The surface that the nanobody covered on its target, a 6-carboxy-5,6,7,8-tetrahydropterin synthase from Gemmatimonadota, consisted mainly of helices and adjoining loops, where charged and nonpolar side chains lay together. All structures and binding outcomes described here were predicted by computer, and none was measured.

Target sequence: MFLLNVKASYDSAHFLRNYKGRCENLHGHHYVVEAGLAFDDVGEGGMAFDFTDAKRHLRAIAGELDHRNINDLEPFTTLEPSAENQARWIFEEMQGRLGEMAQHLVYVRVWETPNQWAQYSLKPTW

Starting nanobody: QVQLQESGGGLVQAGGSLRLSCAASGNESGFGAKGWYRQAPGKEREFVAAITRRGYTNYADSVKGRFTISRDNAKNTVYLQMNSLKPEDTAVYYCASLLRFYWGQGTQVTVSS

Structure prediction before any mutation:
């Protein structure tokens, strides 16, 4: 089994509505987002698989968040825009954009800072 | 859990049109991409189309230009408009929630020559 990783970045602001503390105030991060795809064989991912397509989709999703207050964007108008919820939402968007390749998506990881991340996956990756 | 209910299938002549609907309900049913898959007798289930919550669409090559997927997030409903139908489009069509791969019960589409 091979695991392939693509990444993109976005600079966004947000605040948490149901949290008492500093995150309740509007603040910004330089986010790095990663998506991992798994394949059983190199031949399966050889000529038919293109990192360019997966990277392009992830960059497009990141671009929708970039230079925005995430609280103003669906679904974050009602869903708390935590790194956890961003990771899940990006995973969901990637699944639709990948189409028939969606079954290969294993995880999305969102780095809020270089020192901390949140990850969404359907199954444990550890 | 997510519940998916398809409707709109039936018998149609080649060159005709049908519109499938998929109503989603249950906890978190509005999350994730939705899609359509189909399975003809003796064949594996195959991807037809997907749409993300924000409206990005993806189609199998065999249906591009003939099928259109859309969604109404307020009604939590996904549609598949099928035009220029061919006998090879005959299958059971399944609505899917891609996040956890929940499936509806399917709706039969039969295209006669």
């Amino acid at each position: 089994m091979f695991l392939l990783n693509v990444k993109a970045s976005y600079d966004s602001a947000h605040f948490l509505r149901n949290y008492k503390g500093r995150c309740e105030n509007l603040h910004g991060h330089h986010y790095v987002v990663e998506a991992g795809l798994a394949f059983d064989d190199v031949g399966e991912g050889g000529m038919a698989f293109d990192f360019t397509d997966a990277k392009r989709h992830l960059r497009a999703i990141a671009g929708e968040l970039d230079h925005r207050n995430i609280n103003d964007l669906e679904p974050f108008t009602t869903l708390e825009p935590s790194a956890e919820n961003q990771a899940r939402w990006i995973f969901e968007e990637m699944q639709g954009r990948l189409g028939e390749m969606a079954q290969h998506l294993v995880y999305v990881r969102v780095w809020e800072t270089p020192n901390q991340w949140a990850q969404y996956s359907l199954k444990p990756t550890w | 859990q997510v519940q998916l209910q398809e409707s709109g299938g039936g018998l149609v002549q080649a060159g005709g049109s049908l519109r499938l609907s998929c109503a989603a309900s249950g906890n978190e049913s509005g999350f994730g991409a939705k899609g359509w898959y189909r399975q003809a007798p003796g064949k594996e289930r195959e991807f037809v189309a997907a749409i993300t919550r924000r409206g990005y669409t993806n189609y199998a090559d065999s249906v591009k230009g003939r099928f259109t997927i859309s969604r109404d997030n307020a009604k939590n409903t996904v549609y598949l408009q099928m035009n220029s139908l061919k006998p090879e489009d005959t299958a059971v069509y399944y609505c899917a929630s891609l996040l956890r791969f929940y499936w509806g019960q399917g709706t039969q589409v039969t295209v006669s020559s």

Residues are numbered sequentially along each chain, without an antibody numbering scheme. Mutations were made in the nanobody, and each variant was compared with the baseline, the best design up to that point.

## Variant 1: S29→F

S29→F in CDR1 was predicted to be neutral, and the baseline stood. Neither side chain made steady contact with the target, although the binder's F31 gained packing against the target's L79.

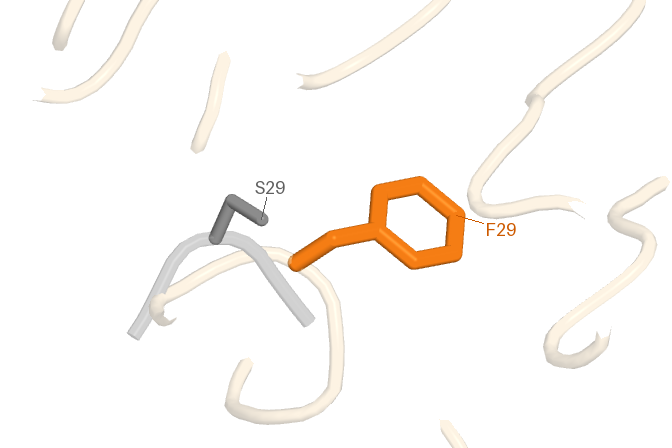
S29→F, with no target residue near enough to draw; close-ups show old side chains in gray, new ones in orange and target residues in blue. In every panel, a dashed line is a polar contact in that particular model; some don't hold up in repeat predictions, and the text doesn't count them.

## Variant 2: F31→M, N58→Y and F101→W

Together, F31→M, N58→Y and F101→W came out behind in the prediction. In the baseline, N58 of CDR2 hydrogen-bonded to the backbone of the target's R97, F31 grazed its R88 and E92, and F101 of CDR3 rested against its Q103. The variant could not be placed reliably, and no single mutation could be blamed.

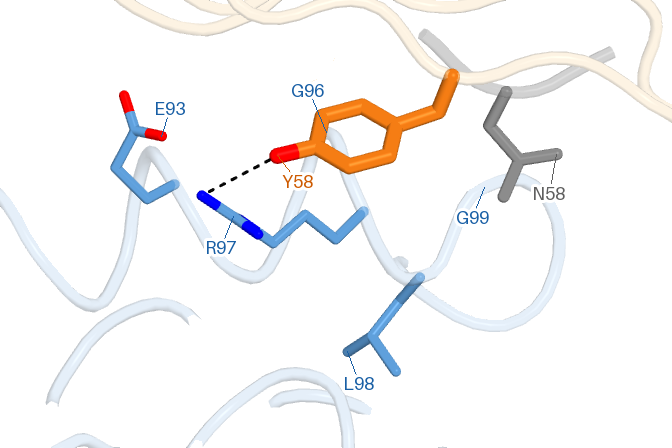
N58→Y beside the target's E93 and G96 to G99.

## Variant 3: Y56→M

Y56→M in CDR2 scored below the baseline. The tyrosine had packed against the target's R97, whereas methionine left the binding arrangement uncertain. A flat aromatic ring may suit that arginine better than a flexible chain.

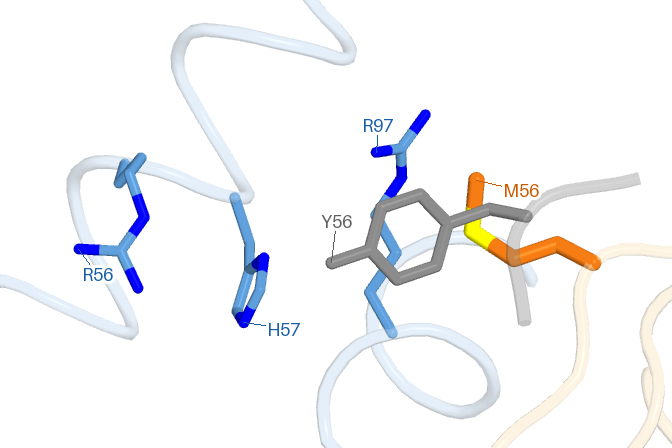
Y56→M with the target's R56, H57 and R97.

## Variant 4: L98→M

L98→M in CDR3 was predicted to be beneficial and entered the baseline. Both residues packed against the target's Q95 and hydrogen-bonded to it through their backbone, so the contacts did not explain the gain.

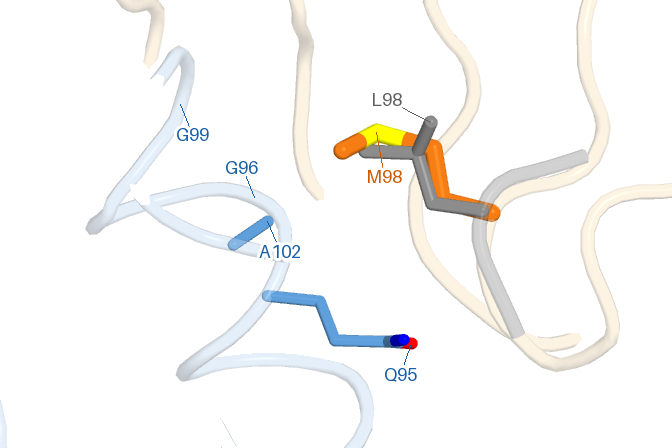
L98→M with the target's Q95, G96, G99 and A102.

## Variant 5: Y56→K and L99→I

The pair Y56→K and L99→I scored far below the baseline. Y56 had lain against the target's H57 and R97, and L99 of CDR3 against its E92 and Y120; the variant had no dependable binding geometry. Lysine may have been repelled by R97, but its effect was not separated from that of the isoleucine.

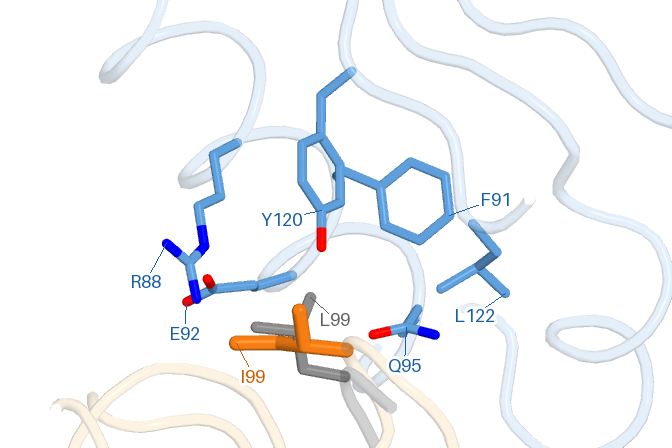
L99→I near the target's E92, Q95, Y120 and L122.

## Variant 6: G32→N

G32→N in CDR1 was predicted to be deleterious and was not kept. Asparagine preserved the backbone hydrogen bond to the target's E92 and added packing against it. The binder's L99, however, lost its own contact with E92, which may have outweighed the addition.

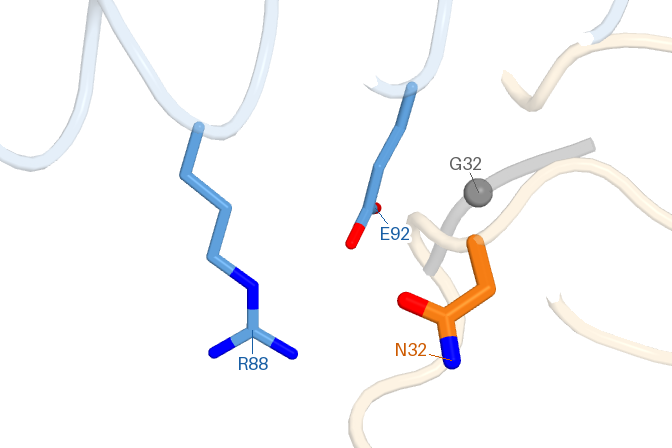
G32→N with the target's R88 and E92.

## Variant 7: F31→L, R53→K and R54→E

Combining F31→L, R53→K and R54→E put the variant behind in the prediction. The two CDR2 arginines had formed salt bridges, R53 with the target's E74 and R54 with its E64. Both bridges disappeared, and the new glutamate sat close to the like-charged E93 of the target. Position 31 made only marginal contact with either side chain. Poorer charge matching was a plausible cause, though no mutation was isolated.

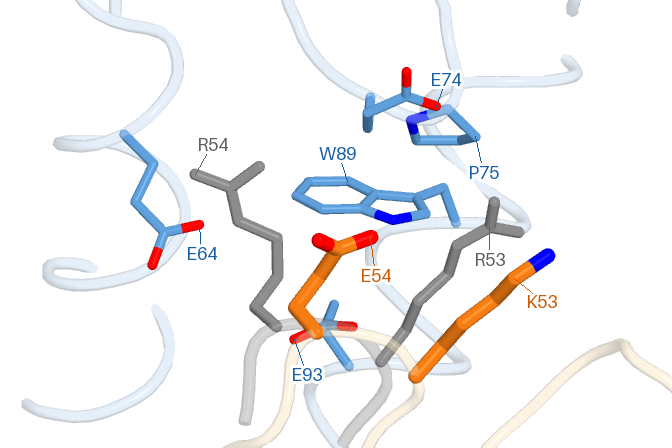
R53→K and R54→E among the target's E64, E74, P75, W89 and E93.

## Variant 8: T52→A and R53→Y

T52→A and R53→Y in CDR2 came out ahead in the prediction, and both were carried forward. Alanine gave up a hydrogen bond to the target's E93 but still packed against E93 and G96. Tyrosine replaced the salt bridge to the target's E74 with packing on E74 and P75, keeping the backbone hydrogen bond to E93.

The nanobody also shifted, bringing its F31 onto the target's P75 and L79 and its A33 onto Q95. Its E28 lost a salt bridge to the target's R88, and its L99 left E92. The new packing apparently outweighed these losses, but the credit could not be divided between the mutations.

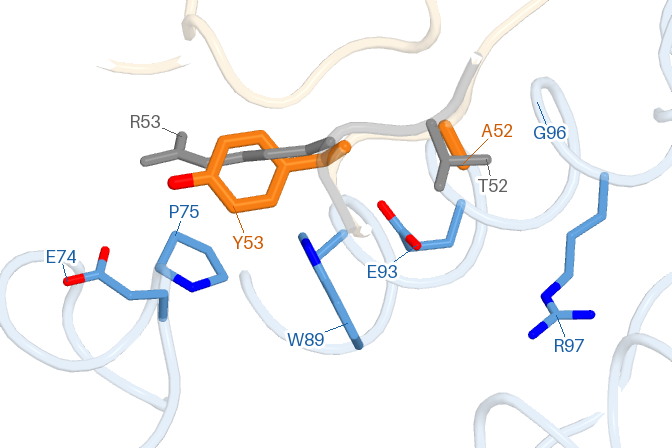
T52→A and R53→Y near the target's E74, P75, E93 and G96.

## Variant 9: G32→N in the shifted complex

Tried again, G32→N scored above the baseline and was adopted. Glycine and asparagine each only brushed the target's E92, while the binder's M98 and F101 lost some packing. The contacts offered no explanation, but the contrast with variant 6 suggested that the effect depended on the surrounding design.

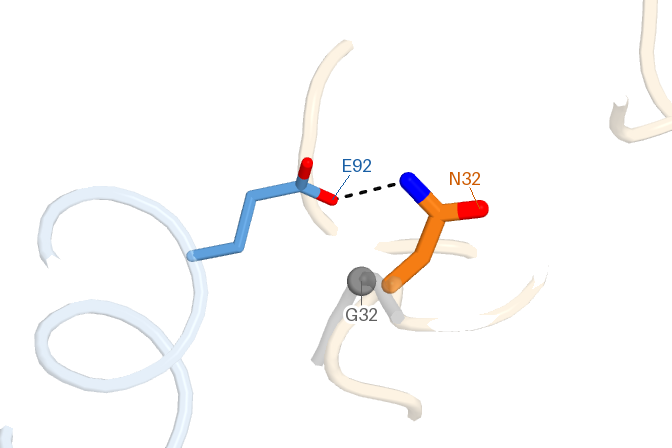
G32→N beside the target's E92.

## Variant 10: Y53→K

Y53→K fell far behind in the prediction. Tyrosine had hydrogen-bonded to the target's E74 and packed on E74 and P75; with lysine, no convincing complex emerged. Although arginine had formed a salt bridge here earlier, a positive charge seemed unable to replace the ring in the shifted arrangement.

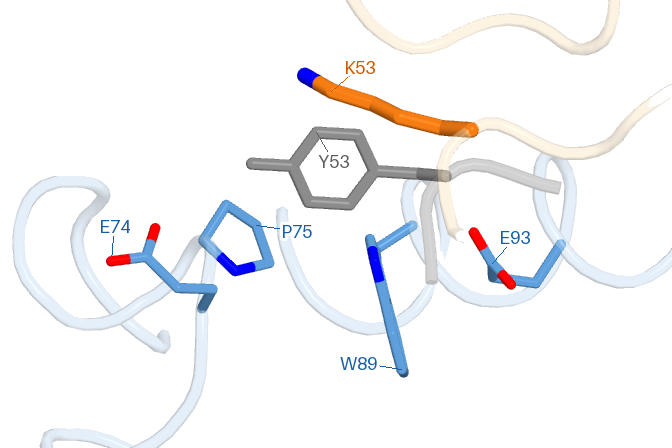
Y53→K with the target's E74, P75, W89 and E93.

## Variant 11: L99→S

L99→S scored level with the baseline and was not retained. Leucine had touched the target's F91, E92, Y120 and L122, whereas serine reached only E92, and the binder's M98 regained packing on the target's Q95. The leucine's hydrophobic contacts therefore appeared dispensable.

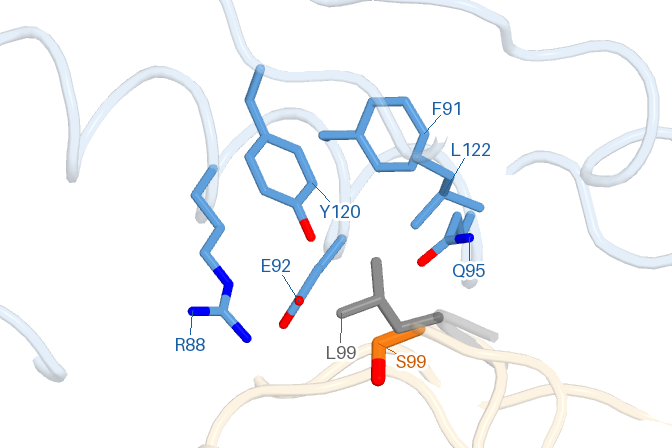
L99→S near the target's F91, E92, Y120 and L122.

## Variant 12: F31→D

F31→D was predicted to be strongly deleterious. Phenylalanine had packed against the target's P75, L79, R88, W89 and E92, but aspartate scarcely reached E92, and the binder's Y53 also lost its packing. A short, charged side chain was probably ill suited to this partly hydrophobic patch.

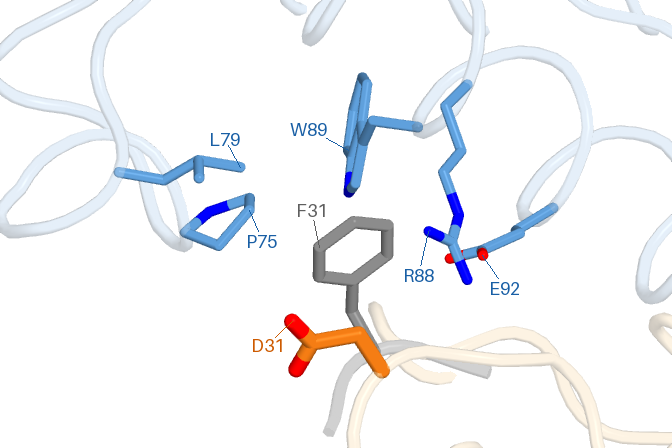
F31→D with the target's P75, L79, R88, W89 and E92.

## Variant 13: A52→I

With A52→I, the design scored far below the baseline. Alanine had fitted against the target's E93 and G96, while isoleucine gave no reliable placement. Threonine had been accommodated earlier, so the likely problem was isoleucine's greater bulk so close to the target helix.

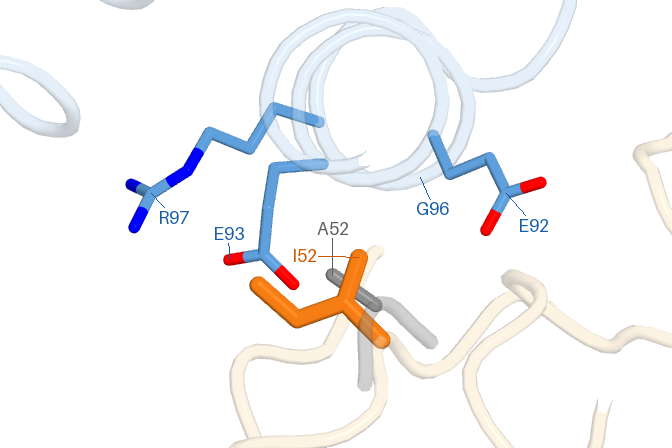
A52→I with the target's E92, E93, G96 and R97.

## Variant 14: S29→F, G30→P and F101→D

S29→F, G30→P and F101→D were jointly predicted to be beneficial and formed the new baseline. Where serine had grazed the target's R88, F29 packed against L79, R88, W89 and E92, taking over the last two from the binder's F31. P30 made no steady contact, and D101, unlike F101, touched the target's L122. The binder's M98 regained the target's E92, while its Y53 lost packing on E74.

Proline may have stiffened CDR1 and helped position F29. However, S29→F alone had been neutral in the starting design, and no mutation could be credited individually.

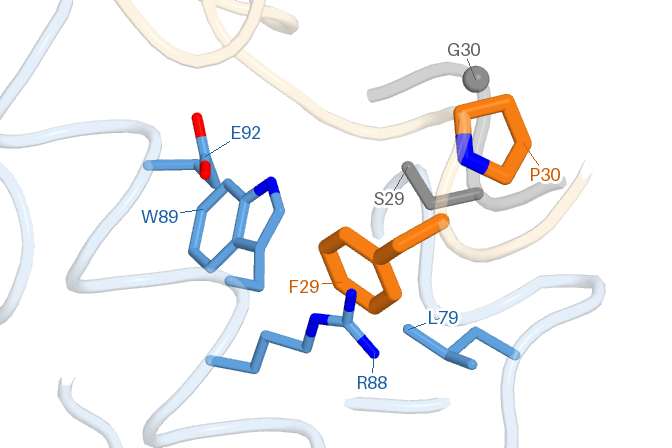
S29→F and G30→P near the target's L79, R88, W89 and E92.

## Variant 15: F31→L

F31→L came out behind in the prediction. Leucine kept contact with the target's P75 but exchanged L79 for W89, while the binder's F29 lost W89 and its A52 and M98 also lost contacts. Hydrophobicity alone seemed insufficient, and the ring's size or shape probably mattered.

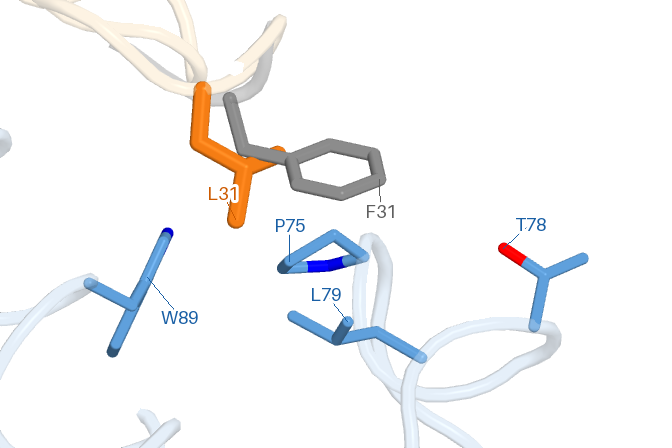
F31→L with the target's P75, T78, L79 and W89.

## Variant 16: N32→G

The reversion N32→G made no appreciable difference in the prediction, so asparagine stayed. Packing on the target's E92 dwindled, while the binder's M98 moved from E92 to Q95 and its L99 reached the target's L122. These exchanges may have balanced out.

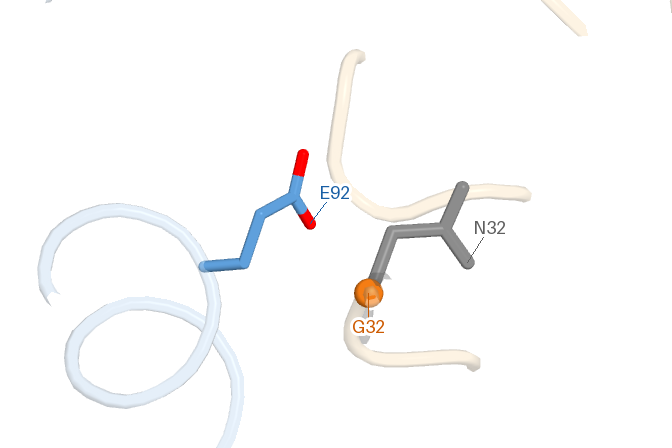
N32→G beside the target's E92.

## The resulting design

The best design was variant 14, which carried S29→F, G30→P, G32→N, T52→A, R53→Y, L98→M and F101→D. It scored far above the starting nanobody in predicted binding, and its interface was modelled with confidence.

Final nanobody: QVQLQESGGGLVQAGGSLRLSCAASGNEFPFNAKGWYRQAPGKEREFVAAIAYRGYTNYADSVKGRFTISRDNAKNTVYLQMNSLKPEDTAVYYCASMLRDYWGQGTQVTVSS

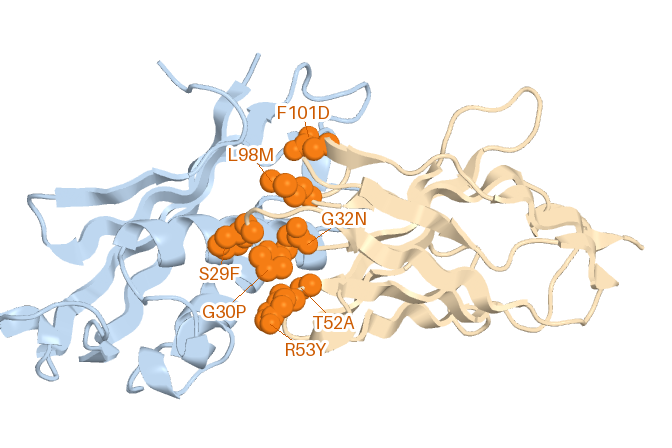
The final complex, with the target in pale blue, the binder in pale orange and side chains that differ from the start as orange spheres.

The predictions favored aromatic side chains at binder positions 29, 31 and 53, together covering the target's P75, L79, R88, W89 and E92, with the most direct evidence at 31 and 53. They also favored a small residue at 52 against the target's E93 and G96, tyrosine at 56 against its H57 and R97, and methionine over leucine at 98. The binder's R54 kept a salt bridge to the target's E64, and its N58 a hydrogen bond to the backbone of R97, although neither was tested alone. Position 99 tolerated serine, and the preference at 32 depended on context.

The changes to avoid, according to the predictions, were aspartate or leucine at 31, a side chain as bulky as isoleucine at 52, lysine in place of Y53, loss of the ring at 56 and, less certainly, a negative charge at 54 facing the target's glutamates.